Mutating a nanobody against an Acinetobacter phage tail assembly protein

A glutamate sits at the end of a helix in this Acinetobacter phage tail assembly protein, just past a tyrosine, a phenylalanine and a leucine. The starting nanobody met that stretch with CDR1 and CDR2, while CDR3 and the framework lay against another helical segment. All structures and binding changes here were computed, and none was observed in an experiment.

Target sequence: MSNEENNLEEFQTPYDYTLIVPLVGSNGETITTINLQEPIISEIEMMAENSKKFGSMKAFKTMLANHTKLDVGTINKMGARDLNGIQKYYDYFLEGPTNTK

Starting nanobody: EVQLVESGGGLVQAGGSLRLSCVASGITIGKRFMAWYRQPPGNERDWVATIPRDLPLYADSVKGRFTVSRDNAKNTLYLQMNSLEPEDTATYYCWDFKYDIWGQGTLVTVSS

Computed backbone of the complex, before any changes:
Amino acid sequence: MSNEENNLEEFQTPYDYTLIVPLVGSNGETITTINLQEPIISEIEMMAENSKKFGSMKAFKTMLANHTKLDVGTINKMGARDLNGIQKYYDYFLEGPTNTK
Amino acid sequence: EVQLVESGGGLVQAGGSLRLSCVASGITIGKRFMAWYRQPPGNERDWVATIPRDLPLYADSVKGRFTVSRDNAKNTLYLQMNSLEPEDTATYYCWDFKYDIWGQGTLVTVSS
């Protein structure tokens, strides 16, 4: 008997994530969709190194900027609901499915 | 509240072994993105090992000698340190990425 529904769409790599609140990029362009990607090993190592210097959130945003091809200033305009959705995407690859207490 | 508590440090001769433990409370370790760091005396904190989704990754200076693992039944992250060298002398810290929290550290002293 299957014990798990196979749901790969939301964790495909790369994945086009639709923002709840569009961003305005550094050139004034409206951004409604951003591209997310599975982190590679070197990026995971860099996140660990950057976290000791700048904290985990700045380390994460740096990787996110590289993946989305947006500058960190544009990433910093992101709403909290979108950040939460994006964090869930990356949590799948870094931690796998999680159970909240 | 979320806490990480390291233990298992101590004095050991070069070539020896130690196993460090990091017990979590307030969170379930599961497969969380966690890491070990170390701070040598008078130096900055350096990354040692991380274990994203059970894929252990290591700094070059410890590859082949250190092993990171976890025991979910005990909610504990481990660092097995073998073939210790005096350069491994440091306070070792456990860290959780998502909460960005650190333990208090456990001191490892490797004598020549």

Residues are numbered sequentially along each chain, without an antibody numbering scheme. Every mutation was in the nanobody, and each variant was compared with the parent sequence, the best design up to that point.

1. K31R and R32K changed CDR1, where K31 rested on target E95 and R32 grazed it. In CDR2, R53N replaced an arginine that lay along target residues F93 to G96 and hydrogen-bonded to the Y92 and L94 backbone. Predicted binding increased, and this became the parent sequence. K32 formed a salt bridge with E95, R31 made only glancing contacts, and N53 bonded to the F93 and L94 backbone. The salt bridge may have helped, but the three mutations shared the credit.

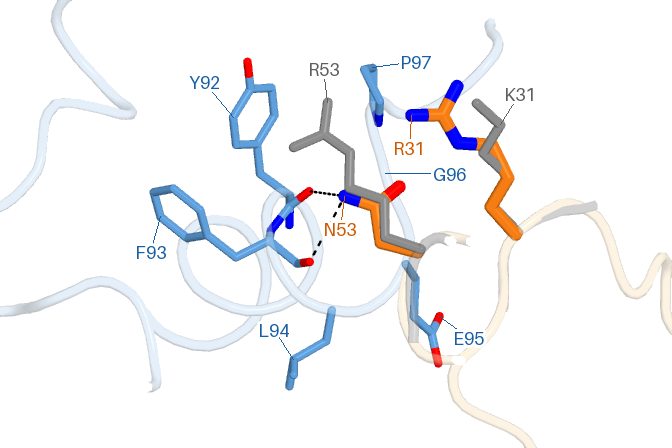
R53N and K31R beside target residues Y92 to P97, with old side chains in gray, new ones in orange and the target in blue. Throughout, dashed lines are the polar contacts of just the one model drawn; some don't hold up in repeat predictions, and the text doesn't count them.

2. P52A shrank a CDR2 proline that touched target I44 and L94. Binding was likely to be far poorer, and no reliable complex emerged. Lost packing or a looser loop could have been responsible, at least in this sequence.

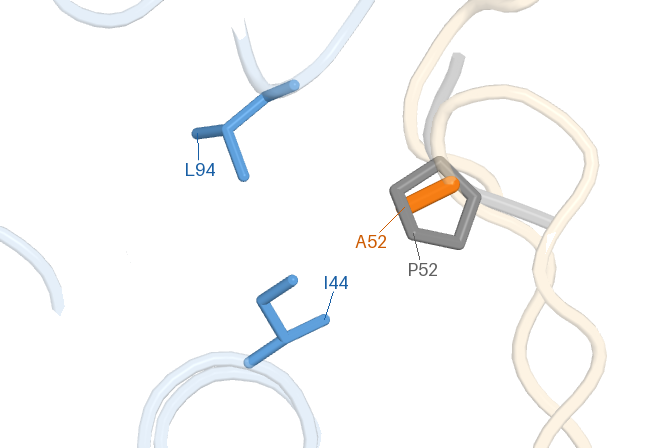
P52A beside target I44 and L94.

3. K32R, N53Q and F97S altered the salt bridge to target E95, the asparagine along the helix end, and a CDR3 ring resting on target M47 and S56. The predicted interface became much weaker, with no dependable placement. Stripping away the ring was one plausible cause among three.

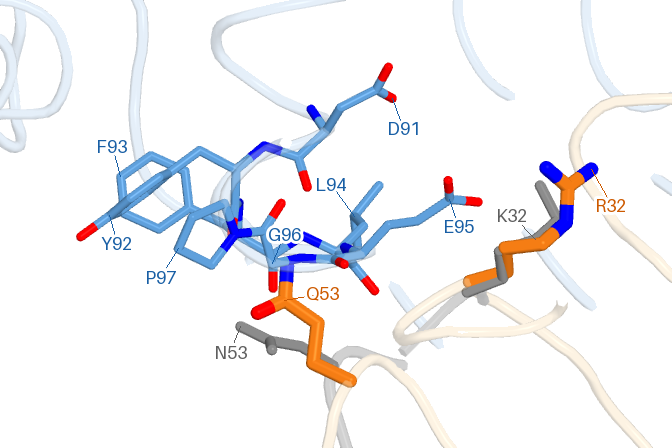
N53Q and K32R laid onto the parent's pose, near target D91 to P97.

4. F33Y added a hydroxyl to a CDR1 ring that sat against target I44, M47, L94 and E95. The variant fell far below the parent sequence in predicted binding, and its position was uncertain. This mostly greasy patch probably had little room for anything beyond phenylalanine.

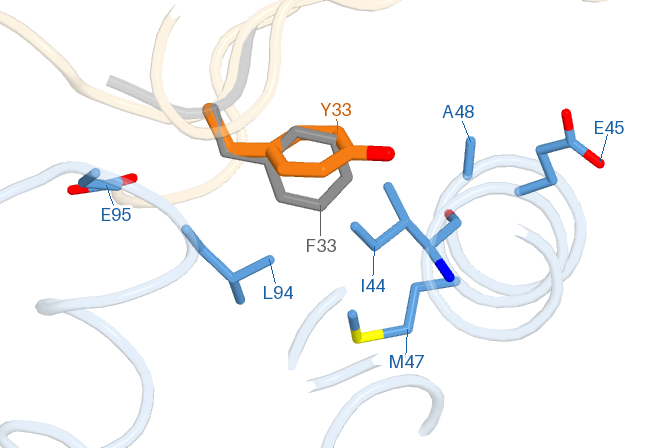
F33Y laid onto the parent's pose, among target I44, M47, A48, L94 and E95.

5. K32R came with L57M, at a CDR2 leucine touching target I41 and I44, and D100T, at a CDR3 aspartate hydrogen-bonded to the target's S56 backbone. The prediction put this set far behind the parent sequence. Without a trustworthy structure, the loss could not be traced to one mutation.

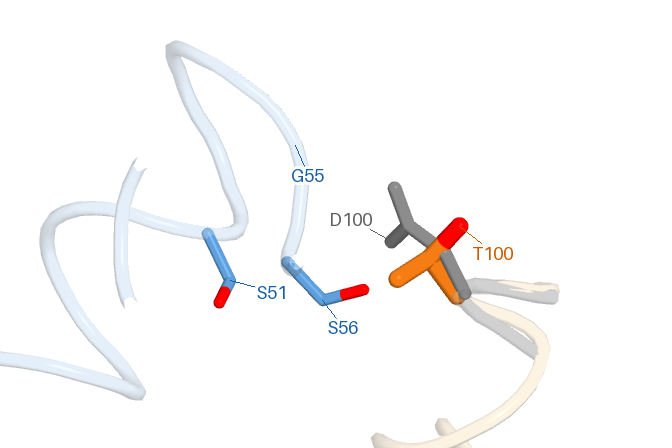
D100T laid onto the parent's pose, near target S51, G55 and S56.

6. N53H, F97T and D100N replaced the asparagine bonded to target F93 and both CDR3 residues contacting target S56. The complex was predicted to bind far less tightly and had no well-defined arrangement. Disturbing both ends of the site may have been too much.

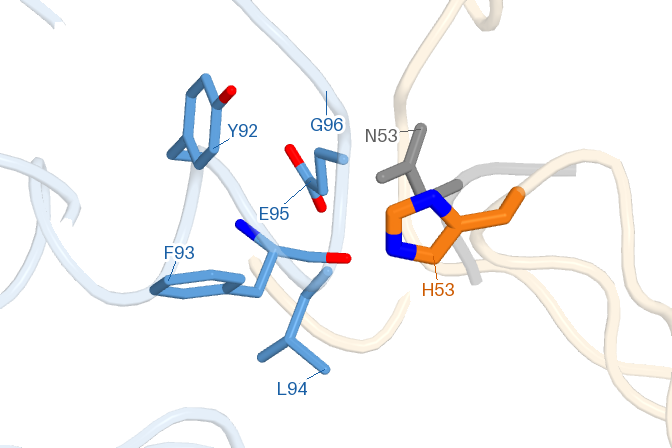
N53H laid onto the parent's pose, beside target Y92 to G96.

7. R31Y, K98R and D100Q changed a residue skimming target L94 to P97, a CDR3 lysine paired with target D91, and the aspartate on target S56. Computed binding dropped sharply, and the nanobody could not be placed with confidence. A longer side chain at 100 might have missed the backbone hydrogen bond, though that was not tested alone.

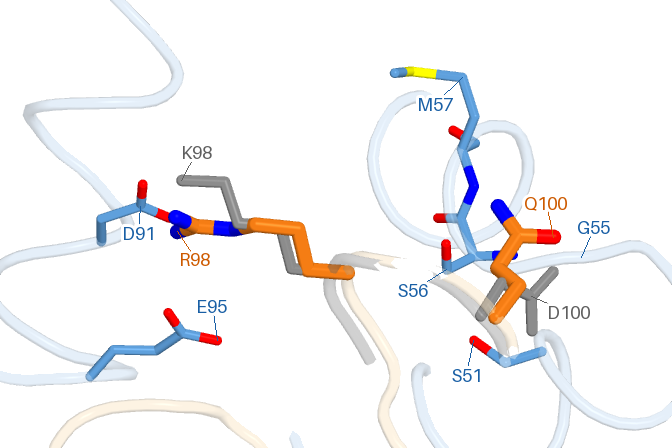
D100Q and K98R laid onto the parent's pose, near target G55, S56, D91 and E95.

8. R31N, P52A and N53R changed the lightly engaged arginine, the proline on target I44 and L94, and the asparagine bonded to target F93. Binding was expected to be poorer. N31 rested on target E95, A52 only brushed L94, and R53 regained its original bond to the Y92 backbone. Thinner packing at 52 may have contributed, although this time alanine was compatible with a defined complex.

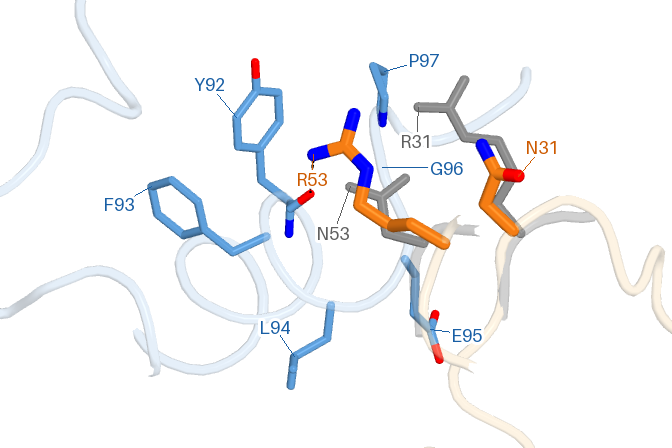
N53R and R31N beside target Y92 to P97.

9. F33W, L57I and F97Y enlarged the two rings touching target M47 and reshaped the leucine on target I41 and I44. The modelled interface weakened greatly, leaving the binding geometry in doubt. Given F33Y, crowding by tryptophan was a reasonable suspect.

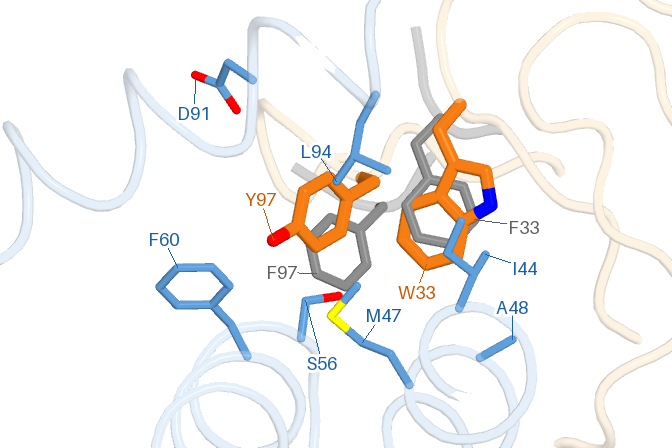
F33W and F97Y near target I44, M47, S56, F60 and L94.

10. P52A, F97Y and K98R revisited the proline on target I44 and L94, the ring on target M47 and S56, and the lysine paired with target D91. This variant was predicted to outbind the parent sequence and took its place. A52 packed against L94, Y97 and R98 kept their predecessors' contacts, and N53 gained contact with target G96. Each mutation had appeared in a losing variant, and these small contact changes did not explain why the combination worked.

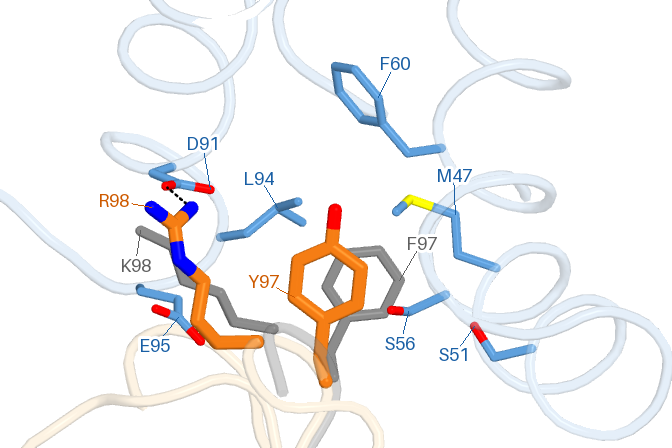
F97Y and K98R near target M47, S56, F60, D91 and E95.

11. N53H, now alone, replaced the asparagine that followed target F93 to G96 and bonded to its backbone. It ranked far below the parent sequence in predicted binding, with no credible docking. A rigid ring perhaps could not reach the backbone as asparagine, or the flexible arginine, had.

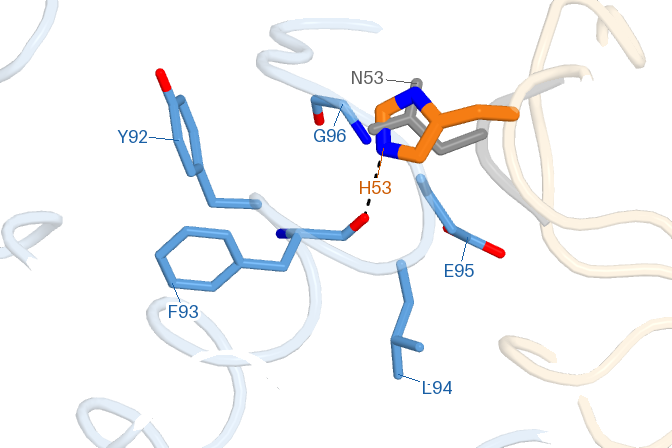
N53H beside target Y92 to G96.

12. K32Q, A52P and D100L neutralized the partner of target E95, restored proline beside target L94, and put a hydrocarbon where aspartate had bonded to target S56. Computed binding was far looser, and the complex was unresolved. Losing two polar interactions offered a likely explanation.

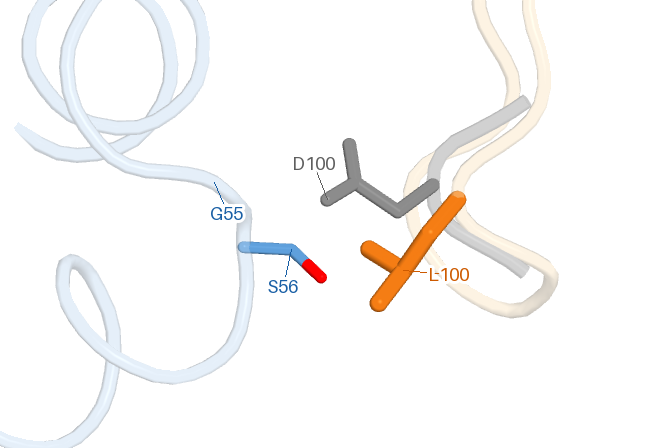
D100L laid onto the parent's pose, beside target G55 and S56.

13. N53G removed the side chain bonded to the target's F93 backbone. Predicted binding decreased greatly. G53 kept only the backbone-to-backbone bond with target L94. Nearby, K32 lost its salt bridge and F33 its backbone bond to target E95, while R31 took up contact with that glutamate. The asparagine therefore seemed to help hold CDR1 in position too.

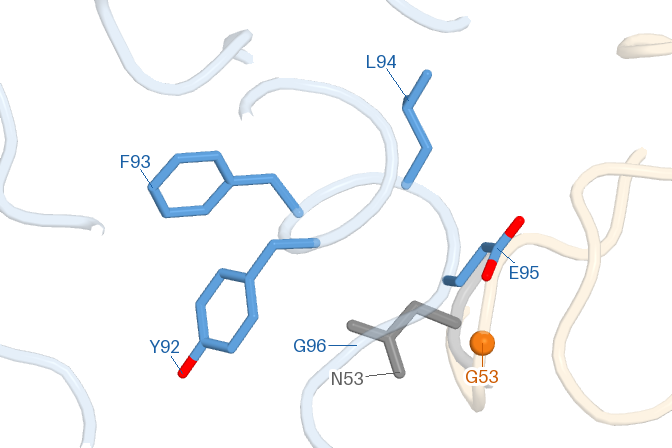
N53G beside target Y92 to G96.

14. R31P, L57V and R98I changed the arginine grazing target E95, shortened the leucine on target I41 and I44, and removed the charge facing target D91. Binding was likely to be much poorer, and the model settled on no convincing orientation. Lost packing, lost charge or a constrained CDR1 could each have mattered.

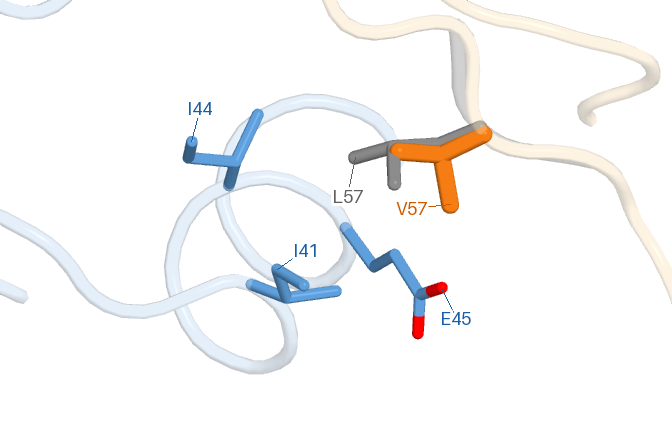
L57V laid onto the parent's pose, near target I41, I44 and E45.

15. T50I replaced a CDR2 threonine that made only faint contact with target I44 and A48. The predicted interface became much stronger, and the variant became the parent sequence. I50 packed against target E45 and A48. Framework D46 gained a salt bridge with target K52, while also coming close to the like-charged E49. The larger, nonpolar side chain probably filled space that threonine had left against the helix.

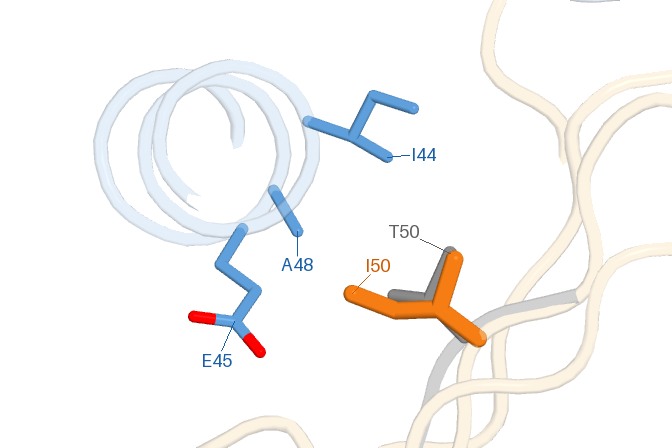
T50I beside target I44, E45 and A48.

16. R98L swapped the arginine paired with target D91 for a neutral side chain. The variant underperformed the parent sequence in predicted binding. L98 merely brushed target S56 and E95, and N53 lost its packing on target L94. Leucine apparently offered little to replace the salt bridge.

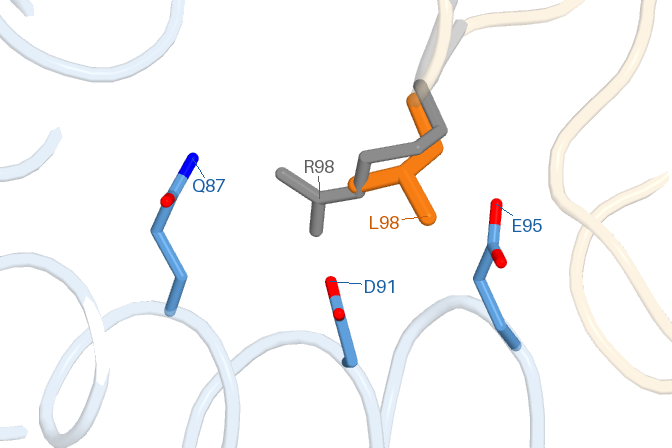
R98L near target Q87, D91 and E95.

17. R31E reversed the charge of a residue that skimmed target L94 to P97. Computed binding fell behind the parent sequence. E31 packed on target G96 and R98 gained a salt bridge with target E95, but N53 lost contact with E95. Another negative charge near that glutamate may have outweighed the new contacts.

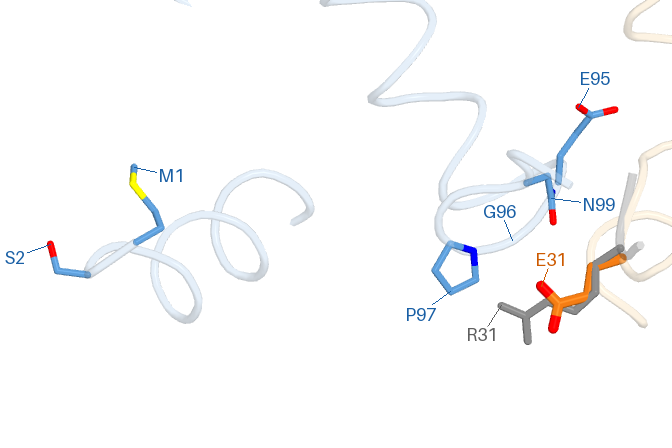
R31E near target E95, G96, P97 and N99.

The best design was variant 15, carrying K31R, R32K, T50I, P52A, R53N, F97Y and K98R. Its interface was modelled with confidence, and it was predicted to bind far better than the starting nanobody.

Final nanobody: EVQLVESGGGLVQAGGSLRLSCVASGITIGRKFMAWYRQPPGNERDWVAIIANDLPLYADSVKGRFTVSRDNAKNTLYLQMNSLEPEDTATYYCWDYRYDIWGQGTLVTVSS

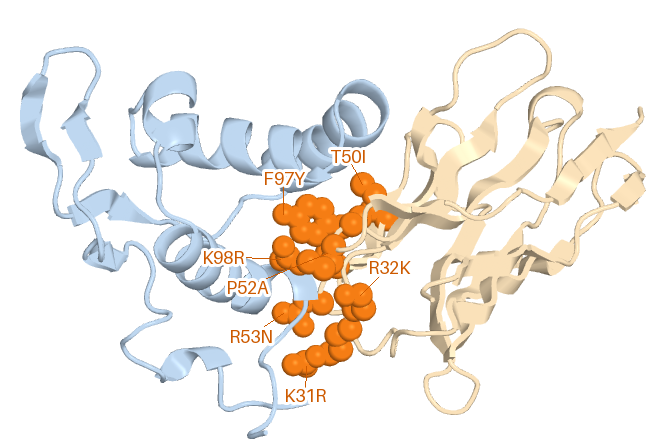
The final complex, with the target in pale blue, the nanobody in pale orange and the mutated side chains as orange spheres.

For this target, the predictions favored nonpolar packing along the helix from I41 to A48. The clearest gain came from isoleucine at nanobody position 50, alongside phenylalanine at 33 and leucine at 57. At the target's F93 to G96 stretch, they favored asparagine at 53, hydrogen-bonded to the backbone. Positive side chains at 32 and 98 met target E95 and D91, while an aromatic ring at 97 and aspartate at 100 held target S56. Framework Y37, D46 and W47 also contributed contacts but were never varied.

Single mutations argued against tyrosine at 33, histidine or glycine at 53, leucine at 98 and glutamate at 31. Preferences at 32, 57, 97 and 100 were less certain, since those positions changed only in groups. Alanine at 52 was best avoided on its own, and was favored only in the company of Y97 and R98.